Tuning a minibinder for a mycobacterial zinc peptidase

The target is a putative Zn peptidase from Mycobacteriaceae.

Target sequence: MAQKIAREERRELGLDLFTAYDPYLHAERWGIPVLGISHIGCGQQAYEHFTEAGADRFSASLIPDGTGRVIVENDAHRRPRRRSTVAHEMGHVLLEHEGNVLLSLGNECRSAASPILELEASELAGELLVPTESAHRAALRNWTDDQVAETFEVSLTLATWRMNASGARIRADRARRRRAR

Starting binder: MKRREDETPEERRERYRRLLREMADLADEIAQALREEGDDEDDDDLDEWVENMRPLFAAAVPVMEREYERRQ

Backbone model:
């Protein structure tokens, strides 16, 4: 289950419930280089394409390298987007999703991997970035989505998604009612 | 699945050559899948994407090879 895996990985990284997950540190600990397109020498035309008009046409690729892996990322994206992108690739790594080169395009991942494997990777990345227990605790404290985004260093959209998908506010409301009795 | 320690320099070079071919094929495969889905606006946009994706993949492989050697 994604919650259990994410809890274990965050503990191994030394993170408490309100510490932002660093996907680049995590990749480093796993021996996975993260290479930015600004550093691979792909030529001026390709670089300008993926950092300007085509910015949503490449987010990252997870590439097998013998028994290891390499991540190539669009390092022109803003930091919260880059963090979620790399976390998603780490999701594939942690779940041992086998296969060929994976390619993430904008908001969709295009690969030989099945849609189920993509969903699993996205769920795990979400739990690494904003754990369900952290969302619940934030809701008990009446944090806004903006406060969640700031604390976990994620986009407002991702913070909103995590607070909704975890059911954090519904759960916090039920807990408050029980305590008020 | 051969360990990196057991790999000869020649086998490593062949592994990266094979990877480069696979990544070039991947760009075309994804473009074909997008055409079949009908999600993109036209073939010119997909042709442009492939023309830019191929050099990106082609450049990535030599950097991966150098990164592997640096970590030895």
């Amino acid at each position: 289950m994604a919650q259990k895996i994410a809890r274990e990985e965050r503990r191994e990284l030394g993170l408490d419930l309100f510490t932002a997950y660093d996907p680049y540190l995590h990749a480093e600990r796993w021996g996975i280089p993260v290479l930015g397109i600004s550093h691979i020498g792909c030529g001026q035309q390709a670089y300008e394409h993926f950092t300007e008009a085509g910015a949503d046409r490449f987010s990252a690729s997870l590439i097998p390298d013998g028994t290891g892996r390499v991540i190539v990322e669009n390092d022109a994206h803003r930091r919260p987007r880059r963090r979620s992108t790399v976390a998603h690739e780490m999701g594939h790594v942690l779940l041992e999703h086998e296969g060929n080169v994976l390619l993430s395009l904008g908001n969709e991942c295009r690969s030989a991997a099945s849609p189920i494997l993509e969903l699993e990777a996205s769920e795990l990345a979400g739990e690494l970035l904003v754990p369900t227990e952290s969302a619940h605790r934030a809701a008990l404290r009446n944090w806004t989505d903006d406060q969640v985004a700031e604390t976990f260093e994620v986009s407002l959209t991702l913070a909103t998604w995590r607070m909704n998908a975890s059911g954090a506010r519904i759960r916090a409301d039920r807990a408050r009612r029980r305590r008020a009795r | 699945m051969k360990r990196r320690e057991d790999e000869t320099p020649e086998e490593r070079r062949e592994r990266y050559r094979r990877l480069l071919r696979e990544m070039a094929d991947l760009a075309d495969e994804i473009a074909q899948a997008l055409r079949e889905e009908g999600d993109d606006e036209d073939d010119d946009d997909l042709d442009e994407w492939v023309e830019n994706m191929r050099p990106l993949f082609a450049a990535a492989v030599p950097v991966m090879e150098r990164e592997y050697e640096r970590r030895q």

Every structure and binding effect described here is inferred by computation, not observed in an experiment.

The first step makes three substitutions in the binder's second helix: E48F, A60K and M64L. E48 rests on target H49, A60 grazes target I40 and V72, and M64 lies against target I63, D65 and V70. Computed binding goes down sharply, and the variant has no reliable pose. One possible cause is burying a charged lysine beside greasy side chains.

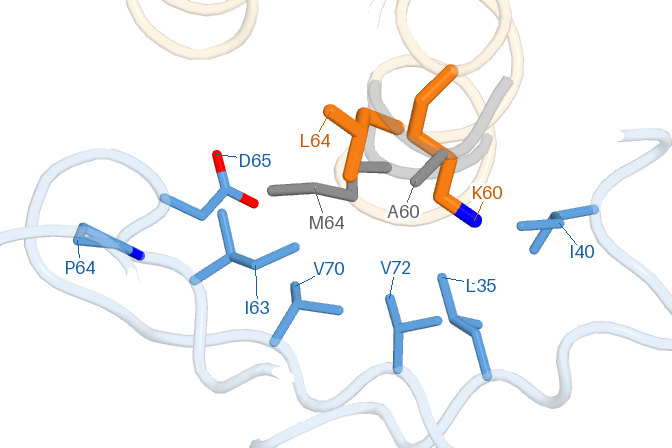
M64L and A60K, overlaid on the earlier pose near target I40, I63, V70 and V72, with old side chains gray, new ones orange and target residues blue. Dashes in these pictures mark polar contacts in a single prediction; a bond that most other predictions lack is treated as absent in the text.

Next come M23Y, E48K and E67L. M23, in the first helix, contacts target I63 and V101, while E48 meets target H49 and E67 meets target P33. The set is expected to hurt badly. Y23 adds a hydrogen bond to target S61 and L67 reaches target L35, but K48 nearly leaves H49 and binder R71 loses P33. New contacts evidently need not make a better interface.

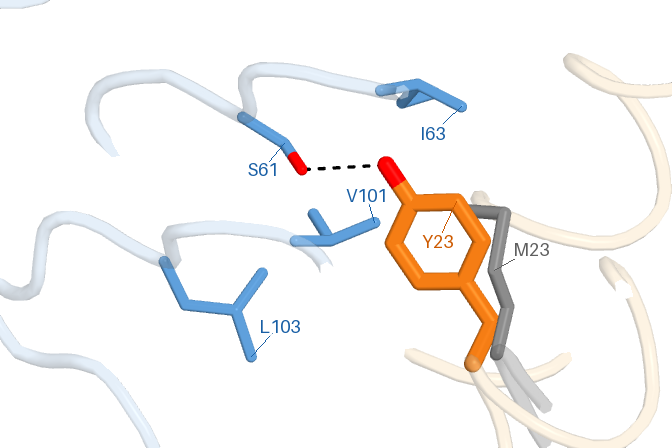
M23Y among target S61, I63, V101 and L103.

M23W, L34Q and A60G again alter the methionine on target I63 and V101, along with a leucine against target R110 and the alanine near target I40. Predicted binding falls steeply, with no dependable placement. Tryptophan may be too bulky here, and glycine may loosen the helix.

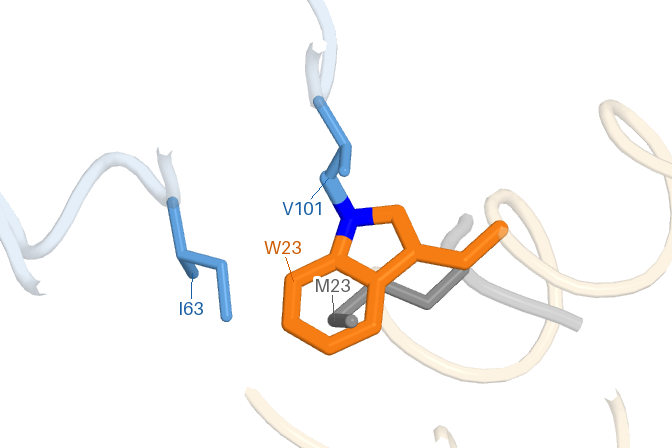
M23W beside target I63 and V101.

The following step tries L26Q, E48K and L56K. L26 touches target V101, E48 touches target H49, and L56 nestles among target I37, I40, F50 and F58. This is predicted to diminish binding greatly, and no convincing complex emerges. A lysine in that hydrophobic pocket is the natural suspect.

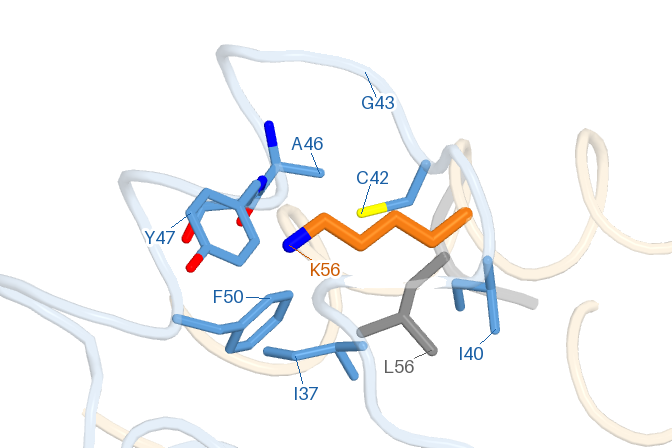
L56K, overlaid on the earlier pose, with target I37, I40, C42 and F50.

Then come I30V, D39G and P55A. I30 sits against target L103 and R110, D39 is in a loop with no lasting target contact, and P55 brushes target C42 and A46. Computed binding goes up, making this the current lead. V30 keeps R110, binder L26 now reaches target L103, and binder N52 gains a hydrogen bond to target H49. Removing a proline may steady the second helix, though the three effects cannot be separated.

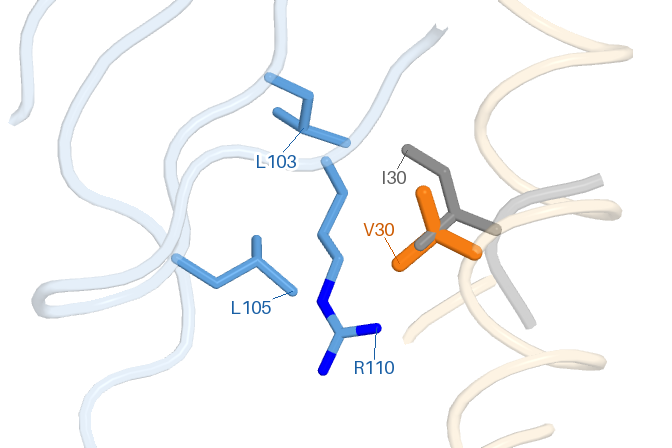
I30V near target L103, L105 and R110.

On that background, the next substitutions are Y16L, V30Q and A60E. Y16 hydrogen-bonds to target D65, V30 contacts target R110, and A60 remains near target I40 and V72. They are expected to hurt severely, leaving the pose uncertain. Leucine cannot supply tyrosine's hydrogen bond, and glutamate probably suits the nonpolar surroundings of position 60 poorly.

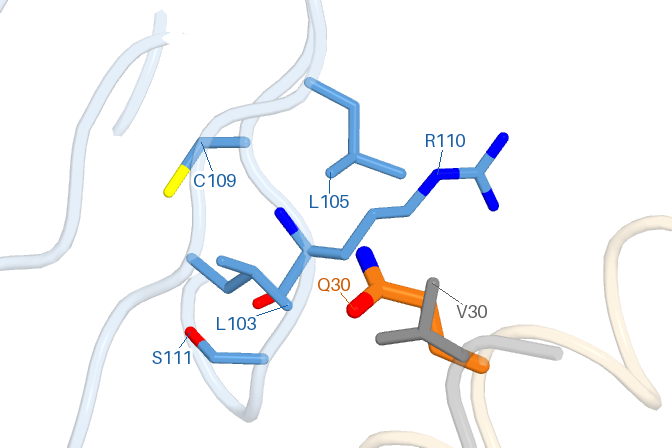
V30Q, overlaid on the earlier pose, near target L103, L105 and R110.

E5P, Q32E and D45E change binder residues that make no sustained contact with the target. Predicted binding is essentially unchanged, and the current lead stays. The new residues make no such contact either, which likely explains the tolerance.

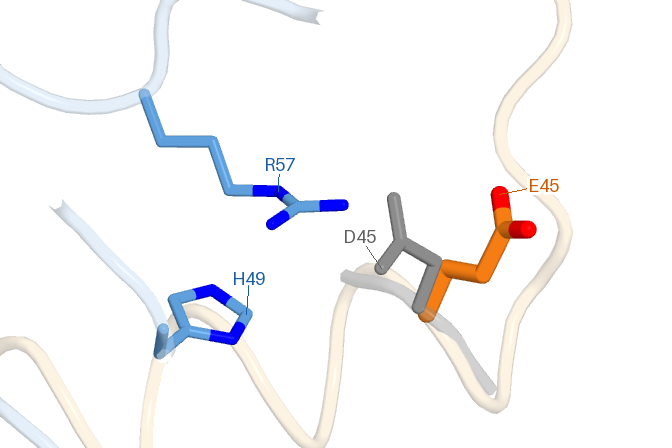
D45E with target H49 and R57.

The next step combines L19Y, E48Q and M53I. L19 lies on target I63 and P64, E48 on target H49, and M53 on target F50, F58 and L103. Computed binding drops a long way. Y19 hydrogen-bonds to the P64 backbone but leaves I63, and I53 loses F58. Q48 bonds to target Q45, while binder N52 stops doing so. The new polar contacts may not repay the lost hydrophobic packing.

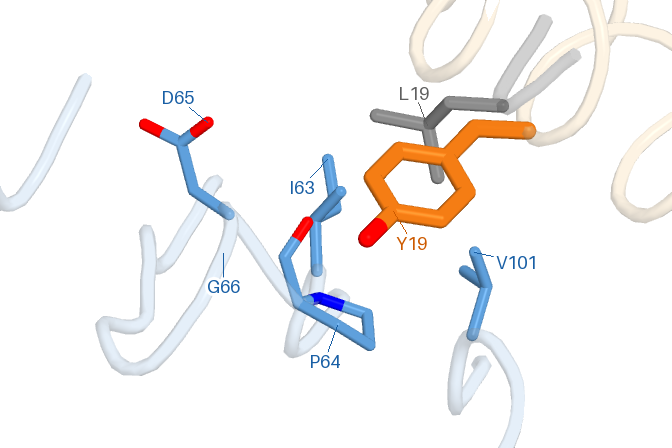
L19Y near target I63, P64 and D65.

Now L26F, D42S and M53L are tried. L26 contacts target V101 and L103, D42 is a loop residue without a regular partner, and M53 touches target F50, F58 and L103. The combination is predicted to boost binding and becomes the current lead. F26 and L53 keep the same partners, perhaps filling the space more snugly. Binder M1 also settles on target G66 and T67, and binder R4 bonds to the backbone of target D65. No one substitution can be credited.

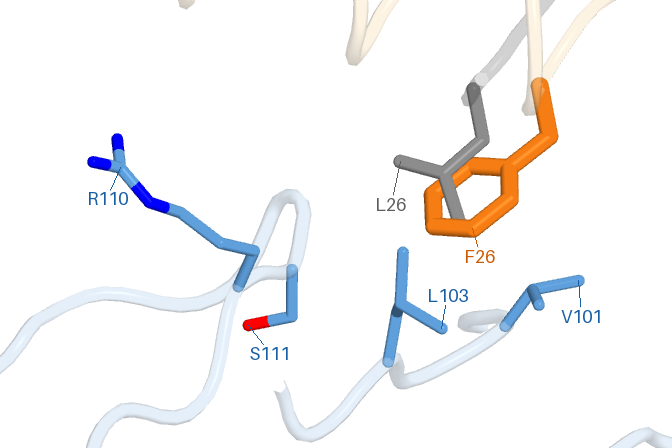
L26F with target V101, L103 and R110.

K2Y, N52Y and M64L follow. K2 skims target T67, N52 hydrogen-bonds to target Q45 and H49, and M64 contacts target I63, D65 and V70. Modelled binding suffers heavily. Y52 still lies against its neighbors but makes neither hydrogen bond, L64 loses D65, and the new contacts of binder M1 and R4 disappear. Asparagine's small amide seems a better match for this polar spot.

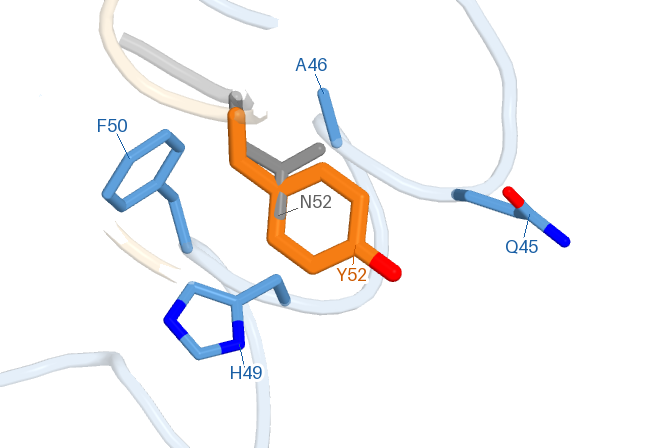
N52Y among target Q45, A46, H49 and F50.

L53Y, A59E and A60Q all fall in the middle of the second helix. L53 meets target F50, F58 and L103, A59 meets target I40 and C42, and A60 is close to target I40 and V72. The expected harm is large, and the binder cannot be placed with confidence. Each substitution puts a bigger, more polar group against a hydrophobic surface, plausibly crowding it.

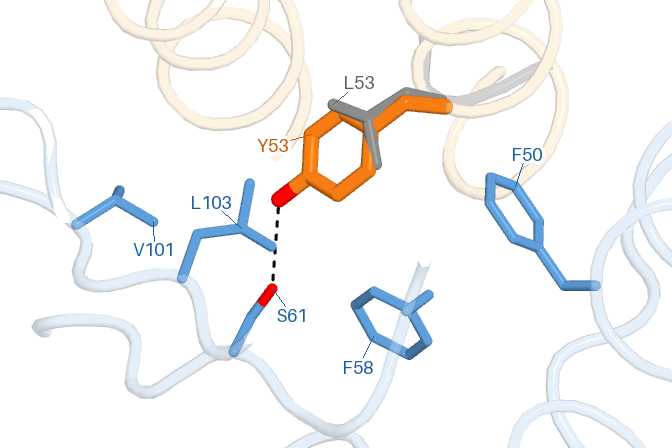
L53Y near target F50, F58 and L103.

The next trio is L19H, E37W and V63W. L19 rests on target I63, E37 forms a salt bridge with target R110, and V63 touches target L35 and I40. Computed binding goes down markedly. H19 gives up I63, W37 lies against R110 without a charge to pair with it, and W63 trades I40 for target P33. The large rings apparently do not replace what is lost.

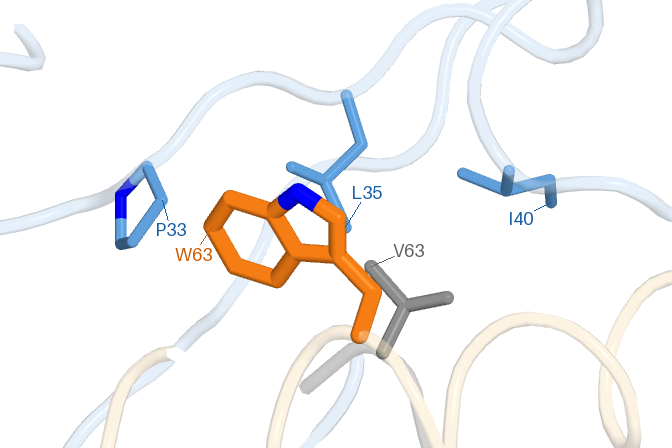
V63W with target P33, L35 and I40.

E37W returns with F57N and R71M. Here E37 pairs with target R110, F57 contacts target S61, and R71 lies on target P33. This is predicted to diminish binding substantially. M71 spreads over target E28, G31, I32 and P33, but the salt bridge is gone, N57 hardly reaches S61, and binder Y16 lets go of target D65. Those losses probably outweigh the gain at the helix tip.

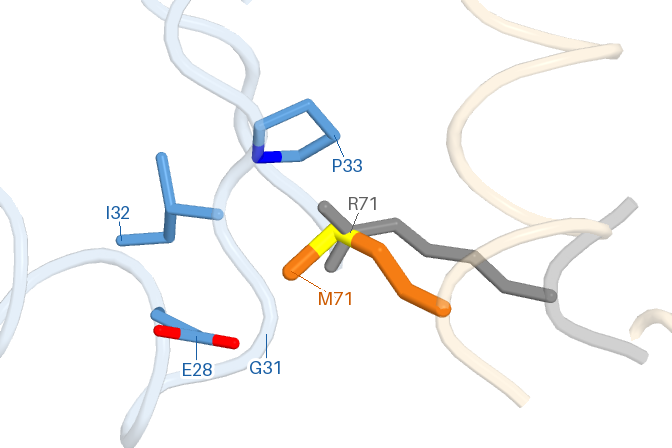
R71M beside target E28, G31, I32 and P33.

K2Q, R15K and M64E are next. K2 is just within reach of target T67, R15 makes a salt bridge with target D65, and M64 sits on target I63, D65 and V70. Predicted binding plunges, with no trustworthy pose. E64 would bring a negative charge next to both an aspartate and nonpolar side chains, a likely mismatch.

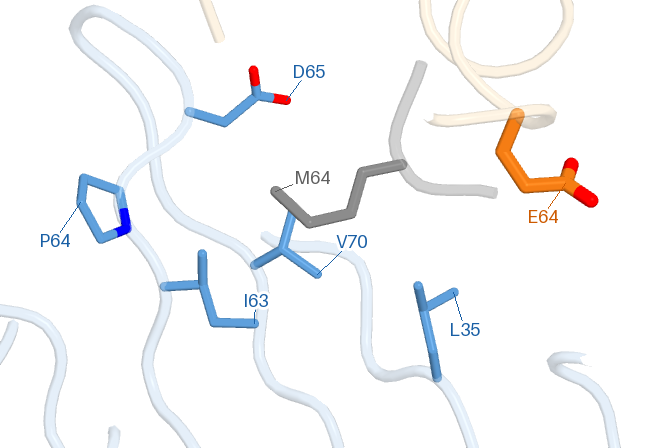
M64E, overlaid on the earlier pose, near target I63, D65 and V70.

Another step brings Y16R, L19F and R71L. Y16 bonds to target D65, L19 contacts target I63, and R71 contacts target P33. The changes are expected to hurt a great deal. F19 and L71 keep their partners, but R16 finds no stable contact, and binder R15 loses its salt bridge to D65. An extra positive charge near an aspartate is no guarantee of pairing, and here it may disturb the existing network.

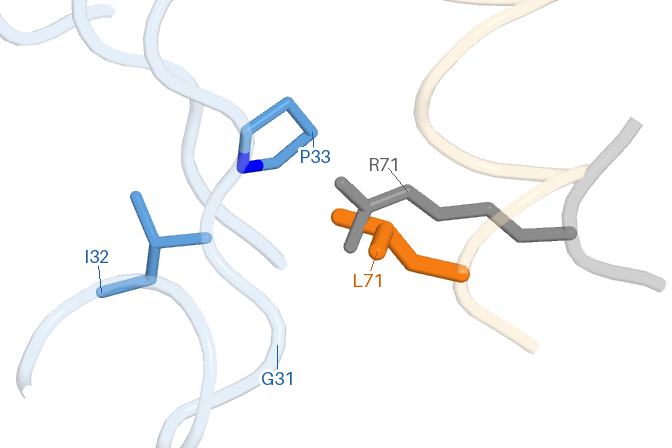
R71L with target G31, I32 and P33.

E37M, E67L and R71H replace the salt-bridge partner of target R110 and two residues on target P33. Computed binding goes down, though less drastically. M37 touches R110 without pairing charges, L67 adds target L35, and H71 drifts off the target. A new salt bridge between binder D45 and target R57 may soften the loss.

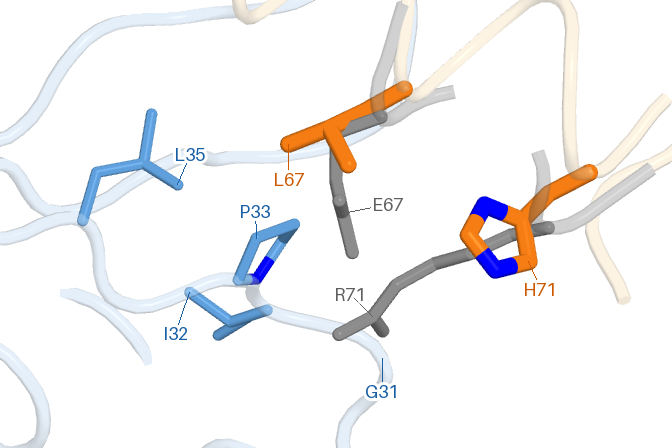
E67L and R71H near target P33 and L35.

L19A, A55G and R71K shorten side chains that lie on target I63, near target C42 and A46, and on target P33, respectively. Predicted binding is much weaker. A19 no longer reaches I63 and K71 loses P33. Lost packing, perhaps with a floppier helix at G55, is a reasonable explanation.

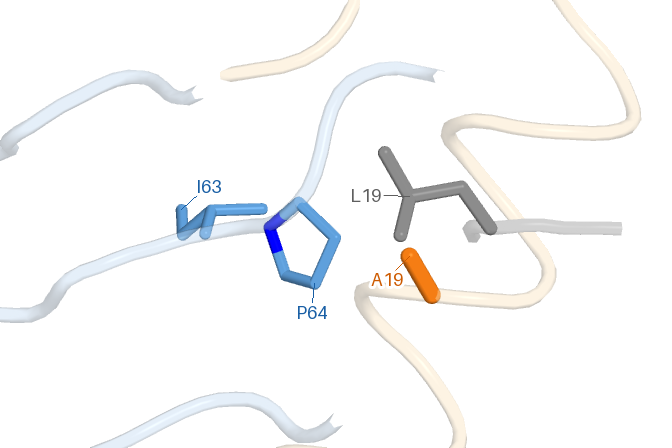
L19A beside target I63 and P64.

The best design is therefore the current lead, carrying L26F, I30V, D39G, D42S, M53L and P55A. It is predicted to bind far better than the starting binder, with a confidently modelled interface.

Final binder: MKRREDETPEERRERYRRLLREMADFADEVAQALREEGGDESDDDLDEWVENLRALFAAAVPVMEREYERRQ

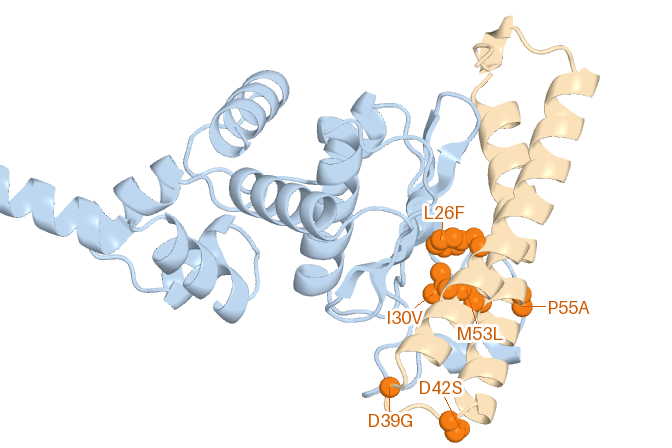
The final complex, with the target pale blue, the binder pale orange and side chains that differ from the start as orange spheres.

Because substitutions always came in groups, lessons about single positions are inferences. The predictions favor a well-fitted hydrophobic center: binder L19 and M23 on target I63, F26 and V30 on target L103, L53 and L56 on target F50 and F58, V63 on target L35 and I40, and M64 on target V70. Binder W49 covers target L103 and L105, and small alanines suit positions 59 and 60 near target I40.

Around that center, they favor specific polar partners: binder R4, R15 and Y16 for target D65, an acidic E37 for target R110, and the N52 amide for target Q45 and H49. At the edges, binder E48 stays on target H49, and E67 and R71 on target P33. The computed results argue against putting charges into the hydrophobic patches, forcing in large rings at binder positions 23, 53 or 63, and giving up established hydrogen bonds or salt bridges for extra surface contact.